# Shaping a nanobody against an Fe-S metabolism associated domain-containing protein

A tyrosine projects from a helix of the target, an Fe-S metabolism associated domain-containing protein, offering a ring to pack against and a hydroxyl for hydrogen bonds. Charged side chains and a short loop lie nearby.

Target sequence: MGGMTDQPAPMPVLADLQEEYEFLDADDRYRLLIDLGRGLEDMPDALKTDTTLVRGCSAAVWVYPTVLDDGRLHFLADSNAAITKGIIALVLLTVQDRAPAEIGATDIEGALAPFDLKNQLSSNRTQGIPNMIALIRETAARYA

Starting nanobody: EVQLVESGGGLVQAGGSLRLSCVASGIDISDDILAWYRQPPGNERDWVATIDDDRTRYADSVKGRFTVSRDNAKNTLYLQMNSLEPEDTATYYCWDLDEDIWGQGTLVTVSS

Structure prediction before any mutation:
């Protein structure tokens, strides 16, 4: 099988993170998400606009696509809430630095399911995730 | 300046009660995930309780004795501590998970 299977296994960091997360109790899961968000790449303030704002999120969430020299997408994203930055970082692990066709073929919801976010977090934190995923998929479709 | 300030700590006899307060300034904590932690003398900080919207969670060691709550009108997080034991002696800290900030702590000493 050629194509994607000739590359490093998709999302090796995500699989390691999932393994760790499964064995954590609720408070350590919060701390892991916060720590993950602290590692989120800085997003310039100039990119945090009404145009890059994701609708339907309790906290402010901004997402901005960039295109790498080889055509892969690299997303910059941020939030004004630390736990929400953790959620963003987790979502980005499913799609970051991938070709548009690869992103379009990714089961993002399935990749996130083991993290059980709706049971870990109130709906205020998770209700915007579908809109963020939809934006990412729409973006990938435009660049395909 | 954004800060969290704990108060209500002090010396109490075993079996007694205290209510801790954590007052936020410079931010609105109404929609934030908030937690209490405690640091016993010579030990690391341990999780005590978390409140997320109307959902509360507690460490096993405090279940049934401690209640976390908030008053959004006063921008304040509370910890009601009942049936206190000497093992509850610690500095208690509040943490706003959304802002990723901690208070300075308030000391609770439970005497035999």
């Amino acid at each position: 099988m050629g194509g994607m299977t000739d590359q490093p296994a998709p999302m090796p960091v995500l699989a390691d993170l999932q393994e760790e997360y499964e064995f954590l109790d609720a408070d350590d899961r919060y701390r892991l998400l916060i720590d993950l968000g602290r590692g989120l790449e800085d997003m310039p303030d100039a990119l945090k606009t009404d145009t890059t704002l994701v609708r339907g999120c309790s906290a402010a969430v901004w997402v901005y696509p960039t295109v790498l020299d080889d055509g892969r997408l690299h997303f910059l994203a941020d939030s004004n809430a630390a736990i929400t930055k953790g959620i963003i970082a987790l979502v980005l692990l499913t799609v970051q630095d991938r070709a548009p066709a690869e992103i379009g073929a990714t089961d993002i919801e399935g990749a996130l399911a083991p993290f059980d976010l709706k049971n870990q977090l109130s709906s205020n934190r998770t209700q915007g995730i579908p809109n963020m995923i939809a934006l990412i998929r729409e973006t990938a479709a435009r660049y395909a | 300046e954004v800060q969290l300030v704990e108060s209500g700590g002090g010396l109490v006899q075993a079996g007694g009660s205290l209510r801790l307060s954590c007052v936020a300034s410079g931010i609105d904590i109404s929609d934030d995930i908030l937690a209490w932690y405690r640091q016993p003398p010579g030990n690391e900080r341990d999780w005590v309780a978390t409140i997320d919207d109307d959902r509360t969670r507690y460490a096993d060691s405090v279940k049934g004795r401690f209640t976390v709550s908030r008053d959004n009108a006063k921008n304040t997080l509370y910890l009601q501590m009942n049936s206190l034991e000497p093992e509850d002696t610690a500095t208690y800290y509040c943490w706003d998970l959304d802002e990723d900030i901690w208070g300075q702590g308030t000391l609770v000493t439970v005497s035999s």

Numbering is sequential along each chain and follows no antibody scheme. All structures and binding outcomes here are computational estimates, and none has been measured.

## The CDR loops and the target's arginines

Trial 1 makes the substitutions D52H+R57Y+D100N in the starting nanobody and ranks lower. Originally, binder D52 hydrogen-bonds to target S122, binder R57 to target Y30 and the N119 backbone, and binder D100 forms a salt bridge with target R38. The variant cannot be placed reliably, and the three effects cannot be separated.

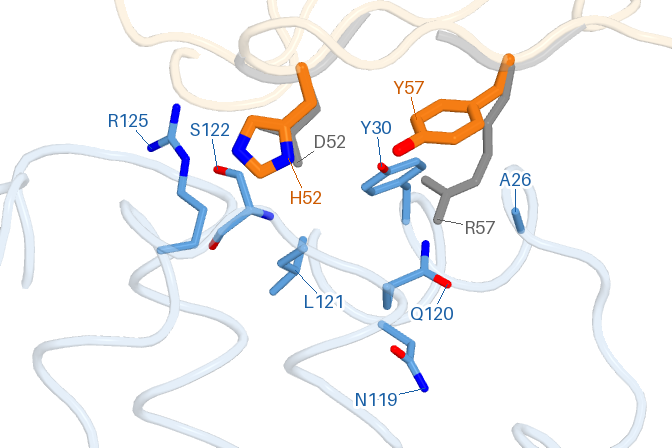
R57Y and D52H, overlaid on the earlier pose near target Y30, N119 and S122, with old side chains gray, new ones orange and target residues blue. Dashes in these pictures mark polar contacts in a single prediction; some don't hold up in repeat predictions, and the text doesn't count them.

Trial 2 tries D31S+I33S+D52E, and the predicted effect is negative. In the starting design, the backbone of binder D31 bonds to target R125, while binder I33 rests against target Y30, I83 and R125. No dependable pose emerges. Serine may offer too little nonpolar surface, or glutamate may be too long to replace aspartate.

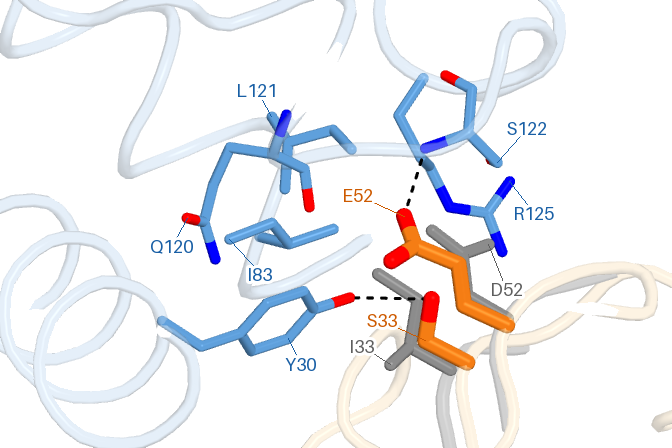
D52E and I33S beside target Y30, I83, S122 and R125.

In trial 3, D100N alone ranks worse, leaving the starting design in place. The new pose is uncertain, but asparagine keeps aspartate's approximate shape without its charge, so losing the salt bridge to target R38 is a plausible cause.

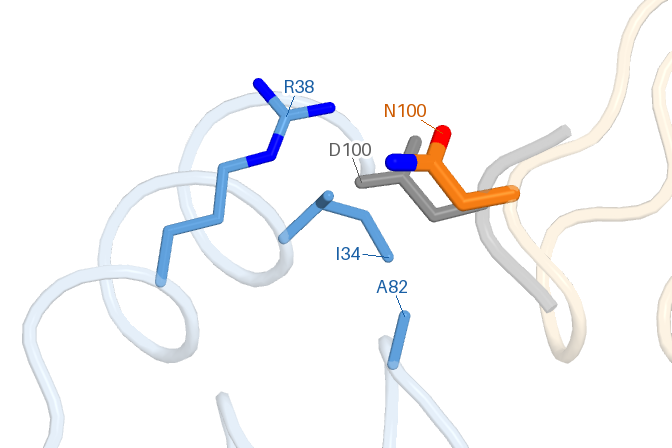
D100N with target I34, R38 and A82.

Trial 4, D98S, is predicted to boost binding greatly. Binder D98 had touched target A81, made a backbone hydrogen bond with A82 and paired with R125. Serine instead bonds through its backbone to target R38. Meanwhile, binder D52 gains a salt bridge to target R125 and packing against Y30, and binder T50 bonds to target D27, although some contacts elsewhere disappear. The benefit may therefore come from the whole interface resettling. D98S is carried forward.

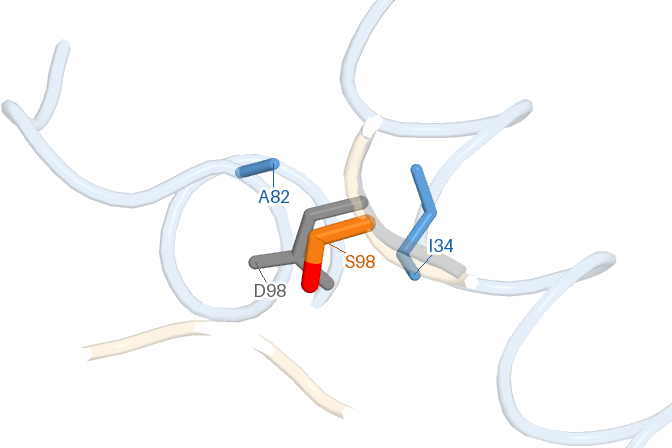
D98S near target I34 and A82, with the old binder overlaid on the new pose.

## Around target Y30 and the stretch from K118 to S122

Trial 5 adds I33M+R57V+D100W and ranks far below the best design so far. In that design, binder I33 and R57 both contact target Y30, and binder D100 now pairs with target R31. The variant has no trustworthy pose. Valine cannot supply arginine's side-chain hydrogen bonds, and tryptophan replaces a charge with bulk, either of which could contribute.

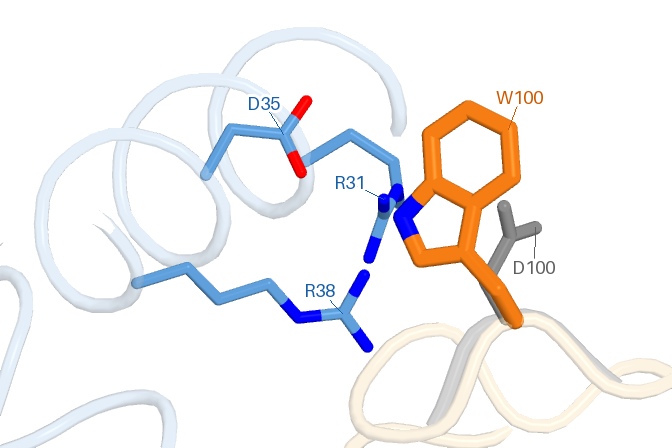
D100W, overlaid on the earlier pose beside target R31, D35 and R38.

Trial 6, D31F+R55M+R57H, ranks higher. Binder F31 keeps the backbone bond to target R125, which needs no particular side chain. Binder R55 had bonded to the target backbone at K118, N119 and L121, whereas methionine lies along N119, Q120, L121 and S122. Binder H57 retains hydrogen bonds to target Y30 and Q120 and adds packing against both.

On the binder's framework, Y37 and W47 gain contact with target D27. Close packing may suit this surface better than two long, charged arginines, though no substitution is isolated. All three are kept.

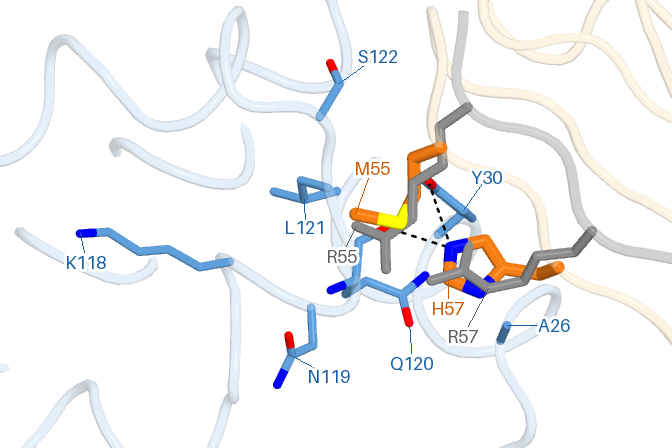
R55M and R57H against target A26, Y30 and K118 through S122.

With D52S+M55T+L97D, trial 7 has a strongly negative predicted effect. Binder D52 had linked target Y30, S122 and R125, while binder M55 covered the neighboring loop and binder L97 grazed target Y30, R31 and I34. The new contacts are unresolved. Shorter side chains at 52 and 55 may fail to reach their partners, and a charge at 97 may be costly near nonpolar surface.

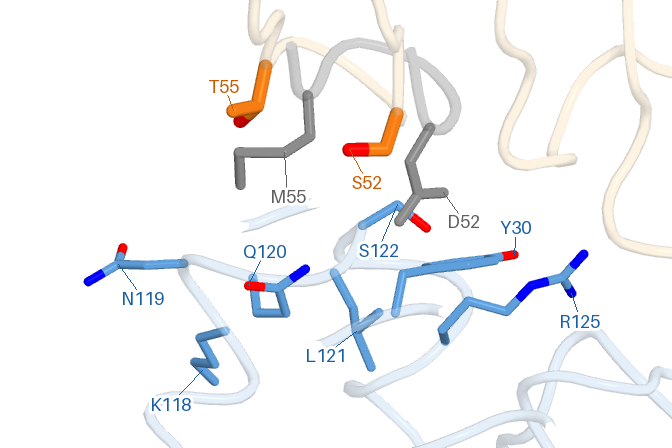
D52S and M55T near target Y30, N119, S122 and R125.

Trial 8 introduces F31V+D32N+I33V, and the ranking is essentially unchanged. Binder V31 preserves the backbone bond to target R125 and touches A81, while binder N32, like the aspartate, only brushes target R125. Binder V33 still meets target Y30 and I83 and adds I34. Contacts lost by binder D52 and M55 may offset these gains. The substitutions are not retained.

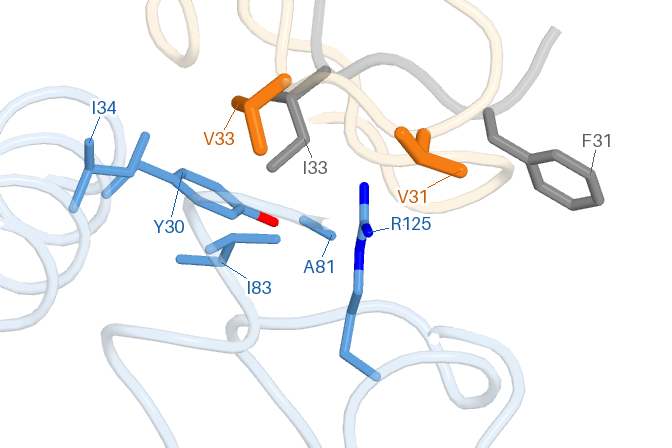
I33V and F31V among target Y30, I34, A81, I83 and R125.

## The flanks at target D27 and N124

Trial 9, T50V+Y58D+S98D, is predicted to boost binding. Binder T50 had rested on target Y30, and the similarly sized but nonpolar valine meets both Y30 and D27. Binder position 58 has no persistent target contact before or after. Restored binder D98 sits against target A82, which serine only skimmed, and binder W47 gains a hydrogen bond to target D25.

Better packing at 50 is one possible explanation. The return of aspartate at 98 also warns against reading trial 4 as a general preference for serine. All three substitutions enter the best design so far.

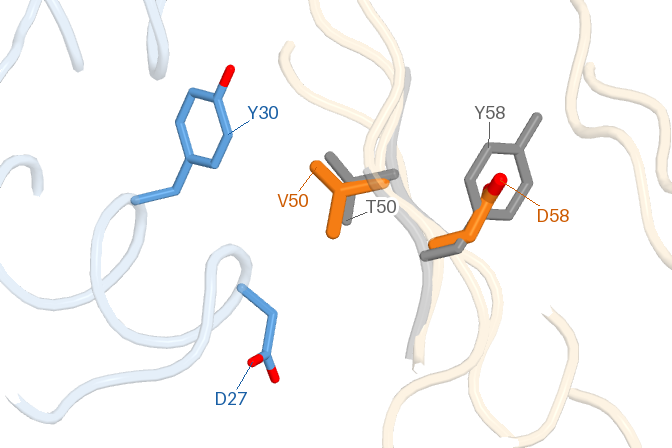
T50V and Y58D, shown with target D27 and Y30.

Trial 10 makes the single substitution D53L and ranks much worse. Binder D53 had hydrogen-bonded to target N124, whereas leucine only packs against S122 and N124. Some packing appears elsewhere, but binder W47 loses its contacts with target D25, and binder V50 loses target D27. This suggests that extra nonpolar contact is a poor exchange for aspartate's hydrogen bond or charge here.

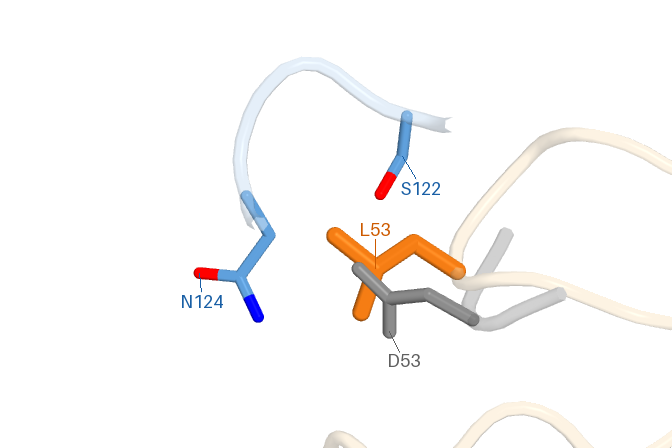
D53L beside target S122 and N124.

## CDR2 at target S122 and CDR3 near target A82

D52N+D53S+L97I, in trial 11, is predicted to diminish binding sharply. Beforehand, binder D52 pairs with target R125, binder D53 bonds to target N124, and binder L97 touches target I34. No reliable arrangement is found afterward. Asparagine and serine can still hydrogen-bond, so the lost negative charges may matter, although isoleucine's different branching could too.

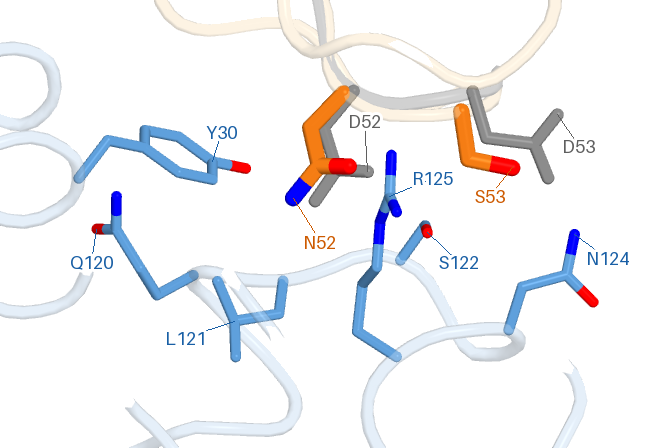
D52N and D53S, overlaid on the earlier pose near target Y30, S122, N124 and R125.

Trial 12 combines I33T+D98W+D100Y and ranks far lower. Binder I33 had packed against target Y30 and I83, and binder D98 against target A82, with binder D100 only just reaching target R38. Without a credible pose, the explanation is tentative: threonine makes a nonpolar contact more polar, and two large rings may crowd CDR3.

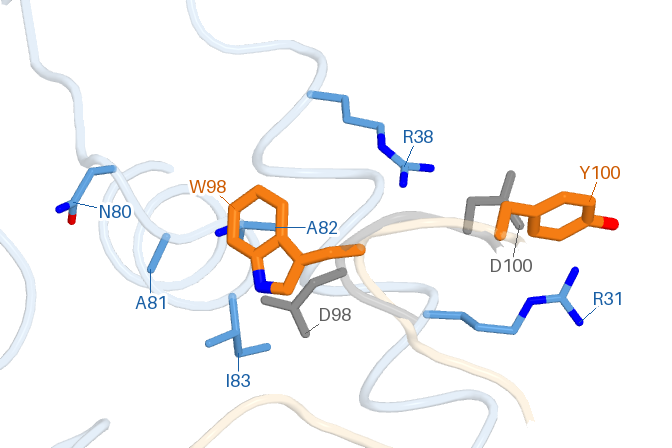
D98W and D100Y, overlaid on the earlier pose by target R31, R38 and N80 through I83.

For trial 13, D32E+D52H+D53G, the predicted effect is strongly negative. Binder D32 had made only glancing contact with target R125, so suspicion falls more on removing the CDR2 aspartates that engage target S122, N124 and R125. The variant's placement is too uncertain to confirm this.

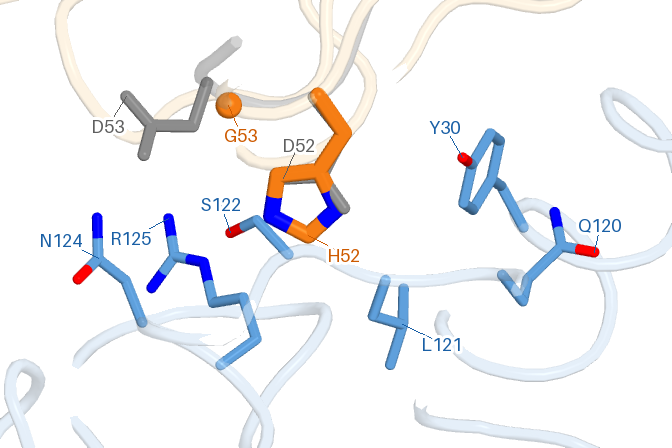
D52H and D53G with target Y30, S122, N124 and R125.

Trial 14 tests D52I+D54P+M55Y, which ranks much worse. Isoleucine cannot reproduce the polar bonds of binder D52. Binder D54 had scarcely met target S122, but proline could reshape the turn, and tyrosine may follow the target loop less readily than flexible binder M55. These remain inferences, since the new contacts cannot be assigned.

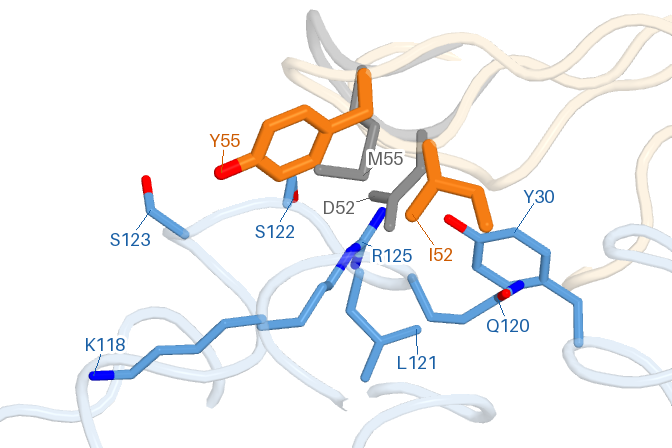
D52I and M55Y, overlaid on the earlier pose near target Y30, Q120, S122 and R125.

In trial 15, D52L+D54N+M55N is predicted to diminish binding greatly. Leucine at binder position 52 cannot pair with target R125, and asparagine at 55 is shorter and more polar than the methionine that spanned target N119 to S122. Binder position 54 has little contact to lose. Again there is no firm pose, and the causes cannot be separated.

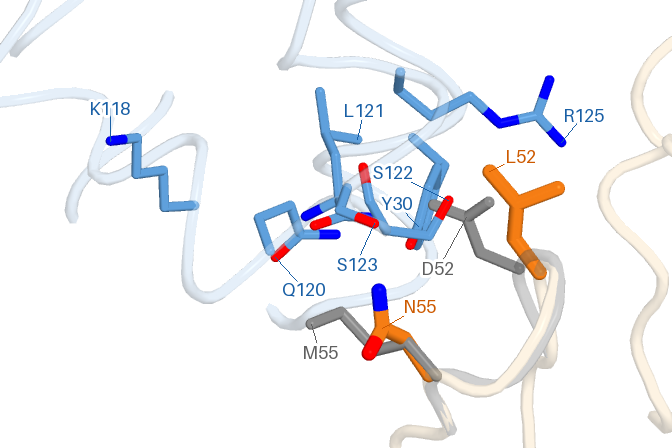
D52L and M55N, overlaid on the earlier pose beside target Y30, L121, S122 and R125.

## The whole interface

The overall best design comes from trial 9 and ranks far higher than the start, with a confidently predicted interface. It carries D31F+T50V+R55M+R57H+Y58D, position 98 having returned to aspartate.

Final sequence: EVQLVESGGGLVQAGGSLRLSCVASGIDISFDILAWYRQPPGNERDWVAVIDDDMTHDADSVKGRFTVSRDNAKNTLYLQMNSLEPEDTATYYCWDLDEDIWGQGTLVTVSS

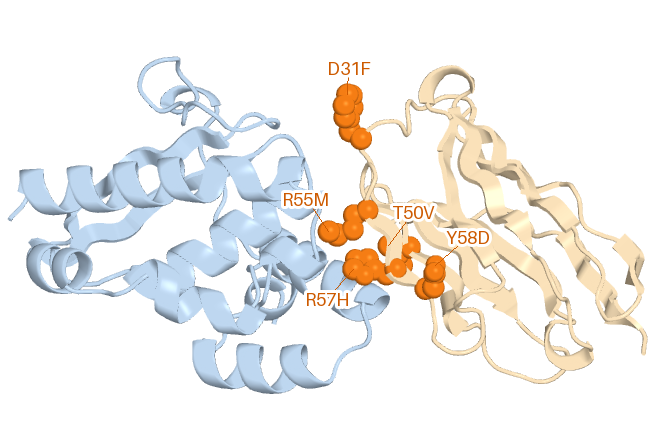
The final complex, with the target pale blue, the binder pale orange and side chains that differ from the start as orange spheres.

The predictions favor a binder that surrounds target Y30 with compact nonpolar side chains at 33 and 50 and a histidine at 57, while a flexible methionine at 55 follows target N119 to S122. These preferences come from combined substitutions. Binder Y37 and W47 add aromatic packing and hydrogen bonds at target D27 and D25, and binder W95 and L97 cover target R31 and I34. Binder position 31 bonds through its backbone and appears tolerant, while 98 accommodates serine or aspartate, depending on context.

The favored polar core is binder D52, joining target Y30, S122 and R125, alongside binder D53 at target N124. Every variant replacing D52 ranks lower, though each also carries other substitutions. The predictions argue for keeping both aspartates and binder D100, and for avoiding leucine at 53 and, more tentatively, polar residues at 33 or bulky aromatics at 98 and 100.